# Nanobody variants against Immunity protein 26

Target, Immunity protein 26 from Hyphomicrobiales: MKRSYPDSSVFLVPLKDGGFARGVVARTAPTGKLLLGYFFGPRLASQTDVDLSGLEPNDAVLSLRFGDLGLFKGLWRVVGKLPSWDPTKWPMPNAVRRDPLGKTKPILIRYDDNDPSKILSEEVLENDNDLPADGLAGYAFVEAKLSKLLA

Starting nanobody, numbered sequentially along the chain: DVQLVESGGGLVQPGGSLRLSCAASGRTISSYSNGWFRQAPGKAREFVVAIARDGTTFDAVSLEGRFTISRDNAKNTVYLQINSLRPEDTAVYYCASSWDDLFNDDIEYDGSYYWGQGTLVTVSS

All structures and binding effects here were computed and would need to be confirmed by experiment.

## CDR1 and the start of CDR3

The S31Y variant came out ahead in the prediction. In CDR1, Ser31 had only grazed the target's Asp99 and Pro100, whereas the larger tyrosine rested against Asp99, perhaps covering this loop better. The change was carried forward.

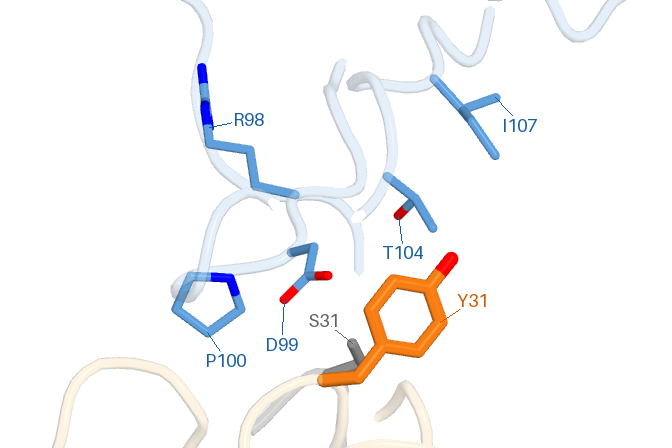
S31Y near target Asp99 and Pro100, with the old side chain in gray, the new one in orange and target residues in blue. Only one of the repeated predictions is pictured each time, with dashes for its possible hydrogen bonds; some don't hold up in repeat predictions, and the text doesn't count them.

W99R, in CDR3, was predicted to strengthen binding. Trp99 had lain against target Arg97, while the arginine made only slight contact with target Asp134, and the binder's Tyr109 left target Gly67. A positive charge near an aspartate may have helped, although no salt bridge was seen. Arg99 joined the parent sequence.

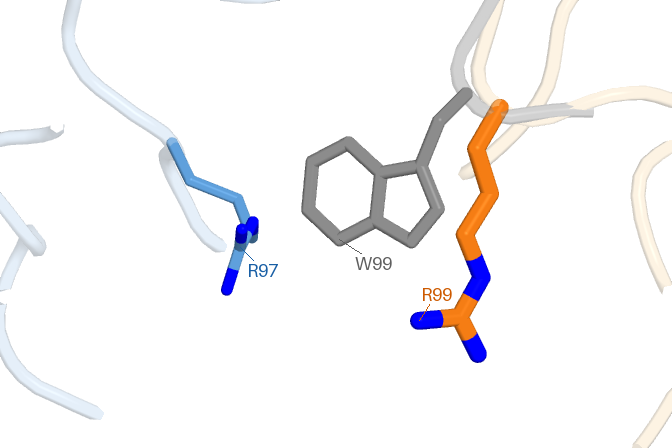
W99R beside target Arg97.

For D100S the predicted effect was negative. Asp100 had contacted target Gly135 and Leu136 and hydrogen-bonded to the Leu136 backbone. Serine kept only the packing against Leu136, so the lost hydrogen bond was a likely cost.

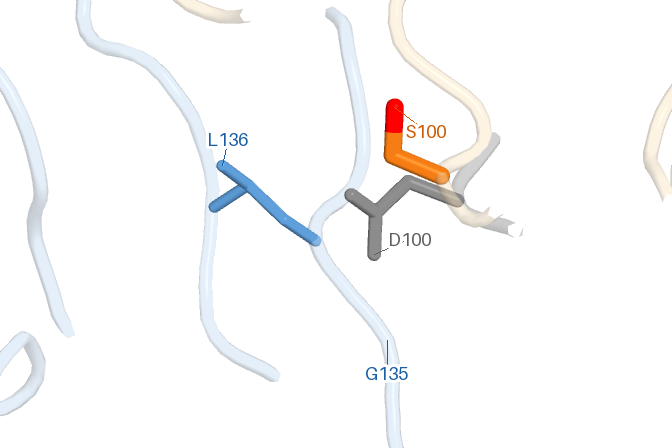
D100S with target Gly135 and Leu136.

## CDR2

T56K was predicted to weaken binding greatly. Thr56 had sat against Phe141 and Ala144 on a target helix, but lysine found no stable contact. The binder shifted, gaining contacts through Phe47 and Leu102 while losing the packing of Ala52 on target Phe141, the hydrogen bond from Arg53 to target Asp134 and the salt bridge from Asp54 to target Lys145. A positive charge probably suited this nonpolar patch poorly, with the target's Lys145 and Lys148 nearby.

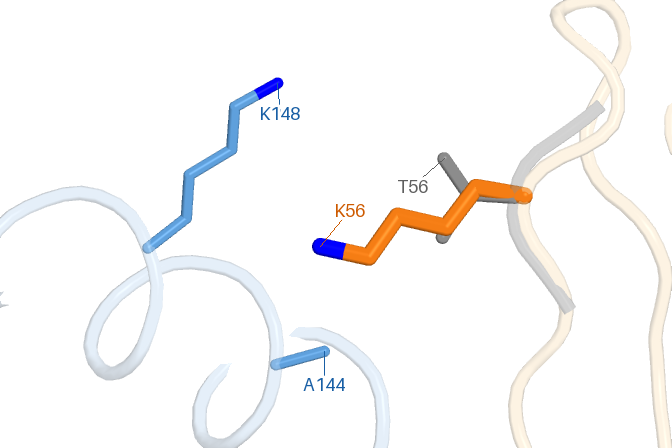
T56K near target Ala144 and Lys148, with the old binder superimposed on the new pose.

The R53G variant fell far behind in the prediction. Arg53 had hydrogen-bonded to the backbone of target Asp134, which glycine could not reach. A new contact between the binder's Tyr32 and target Pro100 evidently did not compensate, and glycine may also have loosened CDR2.

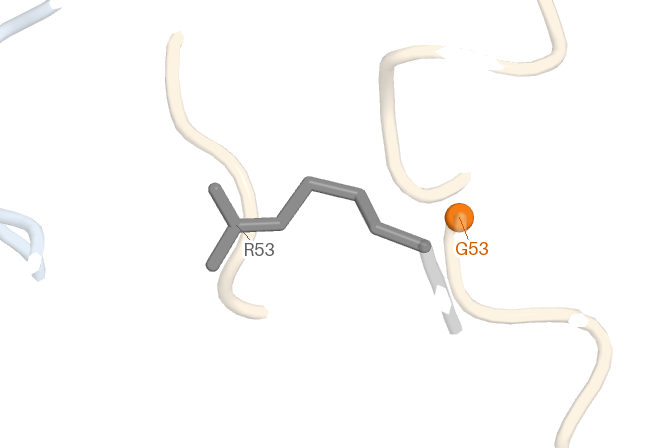
R53G, with the old binder superimposed on the new pose and no target residue close enough to draw.

## The flanks in CDR3 and CDR1

Y109R, in CDR3, was predicted to be neutral. Tyr109 had touched target Leu34, whereas arginine lay against target Lys33, Leu69 and Phe72 and formed a salt bridge with Asp68. The cost of taking a charge out of water may have offset these gains. The parent sequence kept tyrosine.

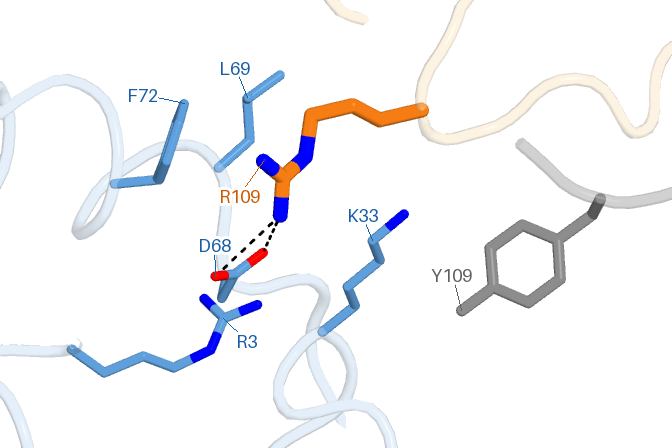
Y109R among target Arg3, Lys33, Asp68, Leu69 and Phe72, with the old binder superimposed on the new pose.

S30R, in CDR1, was inferior by the score. Arginine pressed against target Pro100 and Leu101, which serine had only brushed. The added contact brought no benefit, possibly because a small side chain fitted better beside this nonpolar loop.

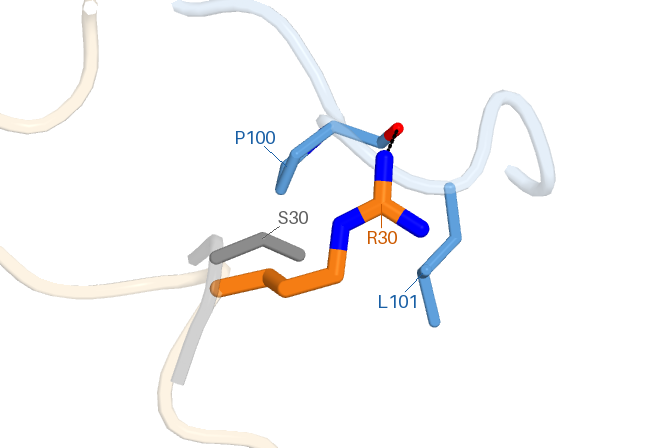
S30R beside target Pro100 and Leu101.

D105Q, in CDR3, was predicted to be deleterious. Asp105 had contacted target Gly67 and sat near the like-charged Asp68. Glutamine removed that charge and lay against target Gly138, while the binder's Tyr109 gained a hydrogen bond to the backbone of target Lys33. These apparently favorable differences did not explain the result.

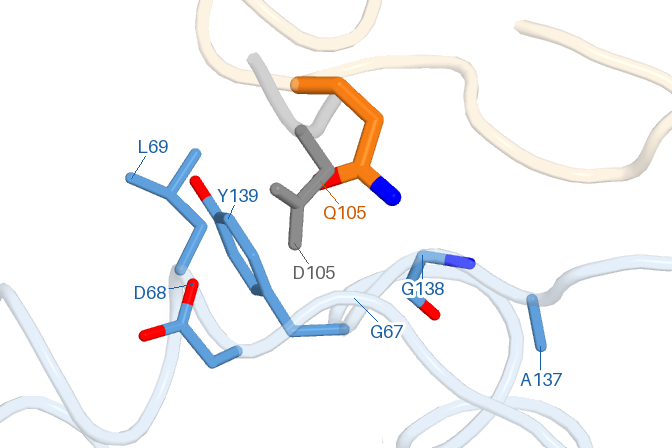
D105Q near target Gly67, Asp68 and Gly138.

The predicted effect of Y31R was strongly negative. Tyr31 had rested on target Asp99 and Pro100, while arginine moved to Pro100 and Leu101 and the pose shifted. The binder's Phe58 gained target Ala144, but its Asp100 and Asp101 lost their hydrogen bonds to target Leu136. A positive charge near the target's Arg97 and Arg98 may have displaced the binder from this central attachment.

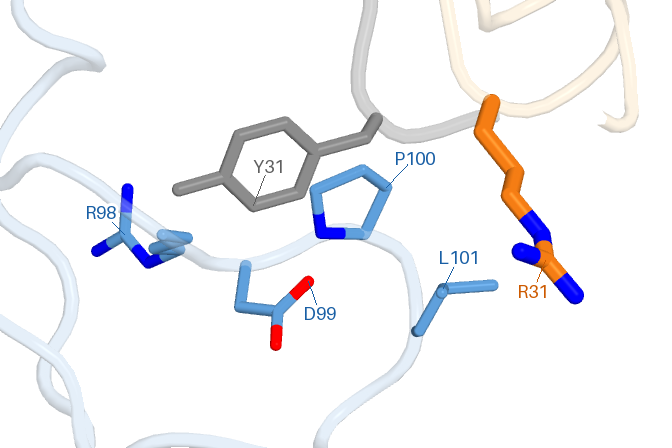
Y31R with target Arg98, Asp99, Pro100 and Leu101.

Y31E scored about level with the parent sequence, although glutamate gave up the contacts with target Asp99 and Pro100 and made no lasting ones of its own. Aromatic packing therefore seemed dispensable here, perhaps because a negative charge suited the nearby target arginines. Tyr31 was retained.

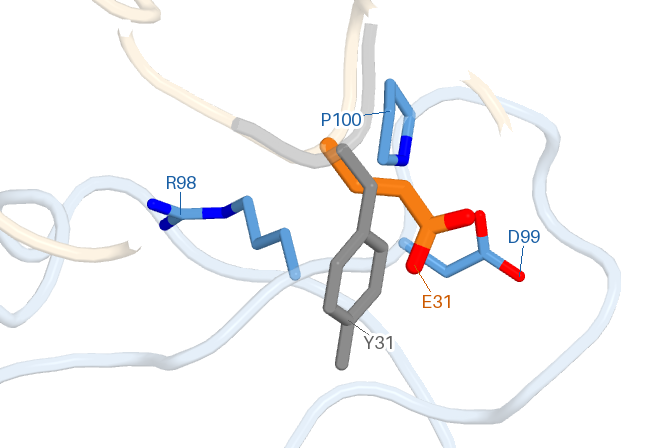
Y31E with target Arg98, Asp99 and Pro100.

## The middle and end of CDR3

L102N was predicted to strengthen binding by a large margin. Leu102 had packed against target Leu136 and shared a backbone hydrogen bond with it, whereas asparagine only skimmed Leu136, Ala137 and Gly138. Elsewhere, the binder's Tyr31 reached target Arg97 and its Phe58 reached Ala144, although Arg53 also came near the like-charged Arg97. Since the position itself lost contact, the benefit may have come from a polar residue letting the surrounding loops settle better. This variant became the parent sequence.

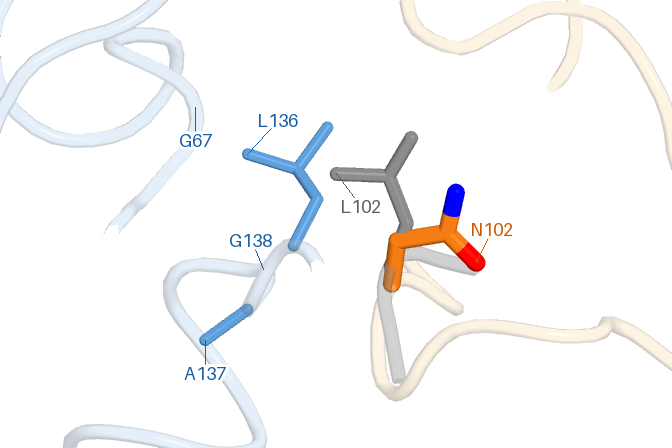
L102N near target Leu136, Ala137 and Gly138.

G111D came out behind in the prediction. Neither residue held a contact with the target, but the binder's Tyr31 and Arg99 lost their packing and backbone hydrogen bond, respectively, with target Arg97. The binder's Asn104 gained contacts with target Gly138 and Ala140, and Arg53 moved away from Arg97, yet this was not enough. Glycine may have allowed a loop shape that aspartate disfavored.

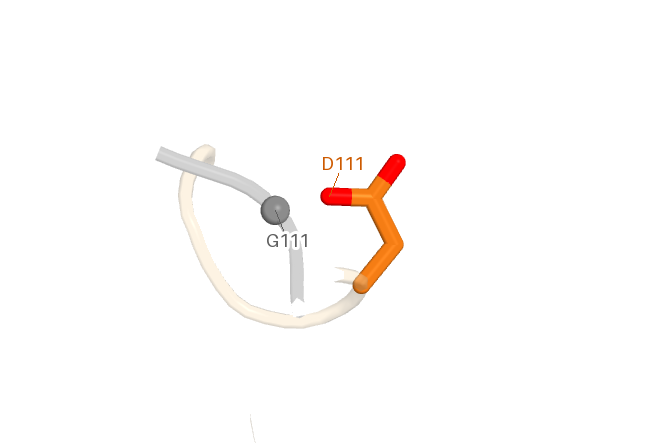
G111D, with no target residue near enough to show.

D110E had essentially no predicted effect. Both acidic residues stayed clear of the target, and contacts elsewhere were traded. The binder's Asn104 moved from target Leu69 to Gly138 and Ala140, Asp106 took up Leu69, and Asp105 lost its salt bridge to target Lys73 and hydrogen bond to Tyr139. This stretch of CDR3 appeared to have comparable alternative arrangements, and Asp110 stayed.

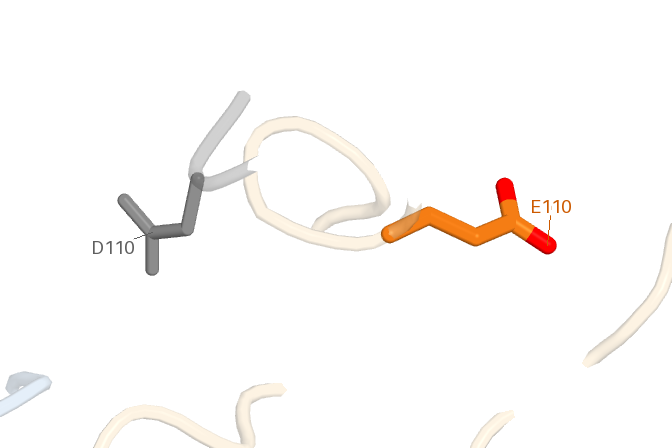
D110E, with the old binder superimposed on the new pose and no target residue within drawing range.

## Positions across the binding loops

S30T, in CDR1, was predicted to weaken binding. Threonine touched target Pro100 just as serine had, while the binder's Asn104 lost target Leu69. The local contacts offered no clear cause, but together with S30R the result suggested a preference for a very small side chain.

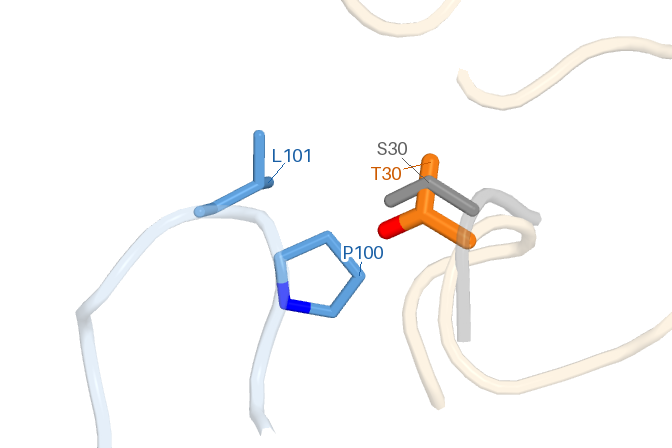
S30T beside target Pro100 and Leu101.

I107P, in CDR3, was far inferior by the score. Neither isoleucine nor proline engaged the target steadily, yet the pose moved and the binder's Tyr31, Arg53 and Arg99 all drew away from target Arg97. Proline restricts the backbone and lacks an amide hydrogen, so it probably distorted the loop.

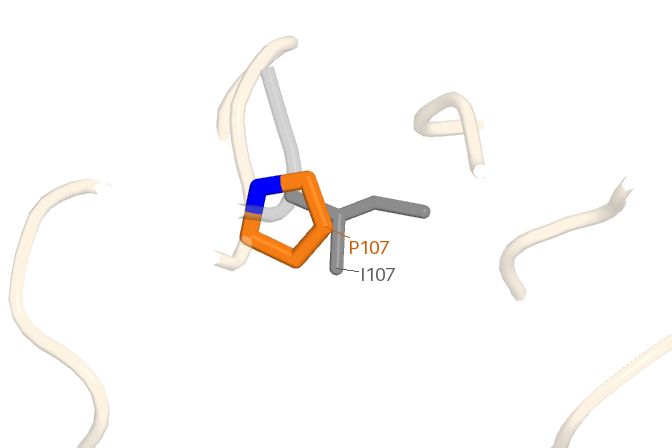
I107P, with no target residue close enough to draw.

For T56L, in CDR2, the predicted effect was negligible. Leucine kept the contacts with target Phe141 and Ala144 and added Lys145, while the binder's Asn104 lost target Leu69 and Asp105 lost Lys73 and Tyr139. Set beside T56K, this suggested that the site tolerated extra bulk when uncharged. The change was not adopted.

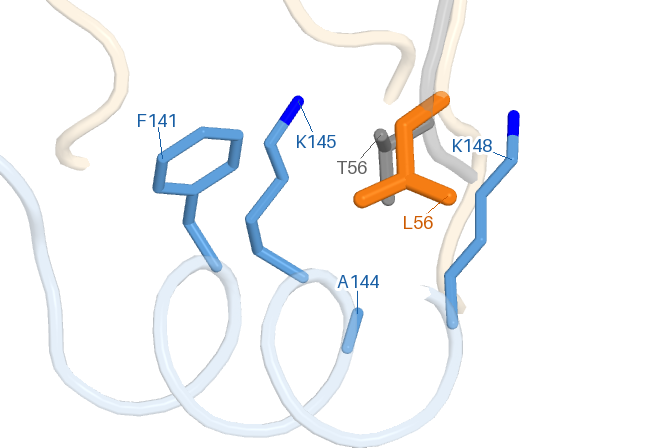
T56L with target Phe141, Ala144, Lys145 and Lys148.

## The resulting design

The best design combined S31Y, W99R and L102N. It came out far ahead of the starting nanobody in the prediction, and its interface was modelled with confidence.

Final sequence: DVQLVESGGGLVQPGGSLRLSCAASGRTISYYSNGWFRQAPGKAREFVVAIARDGTTFDAVSLEGRFTISRDNAKNTVYLQINSLRPEDTAVYYCASSRDDNFNDDIEYDGSYYWGQGTLVTVSS

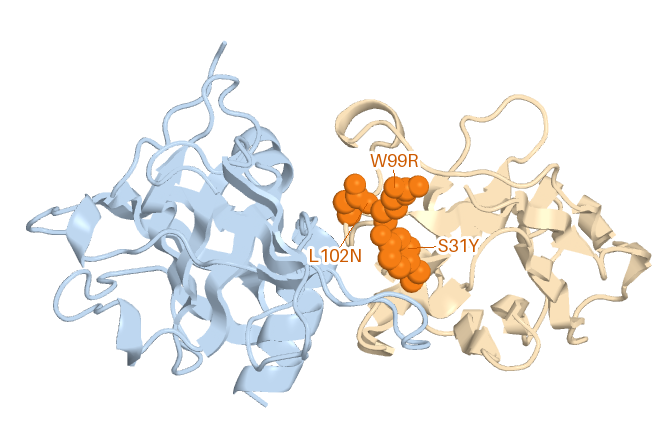
The final complex, with the target in pale blue, the binder in pale orange and the side chains that differ from the start as orange spheres.

## What the target favored

The predictions favored a binder anchored on the target loop from Asp134 to Gly138 and on the helix after it. The binder's Arg53 and Asp100 supplied hydrogen bonds to that loop's backbone, and shortening either was deleterious. Asp100 also paired with target Arg97, while Asp101 bonded backbone to backbone with Leu136 and Gly138. On the helix, the binder's Ala52, Asp54, Phe58 and an uncharged residue at 56 covered target Phe141, with Asp54 bridging to Lys145.

Around this core, the preferred binder residues were serine at 30, tyrosine or glutamate at 31, arginine over tryptophan at 99, asparagine over leucine at 102 and aspartate over glutamine at 105. Position 109 accepted tyrosine or arginine, and 110 either acidic residue.

The predictions argued against positive charge at binder positions 31 and 56, larger side chains at 30, proline at 107 and aspartate in place of Gly111. More contact at a single position was not reliably better, and CDR3 residues that did not touch the target still mattered, probably by shaping the loop.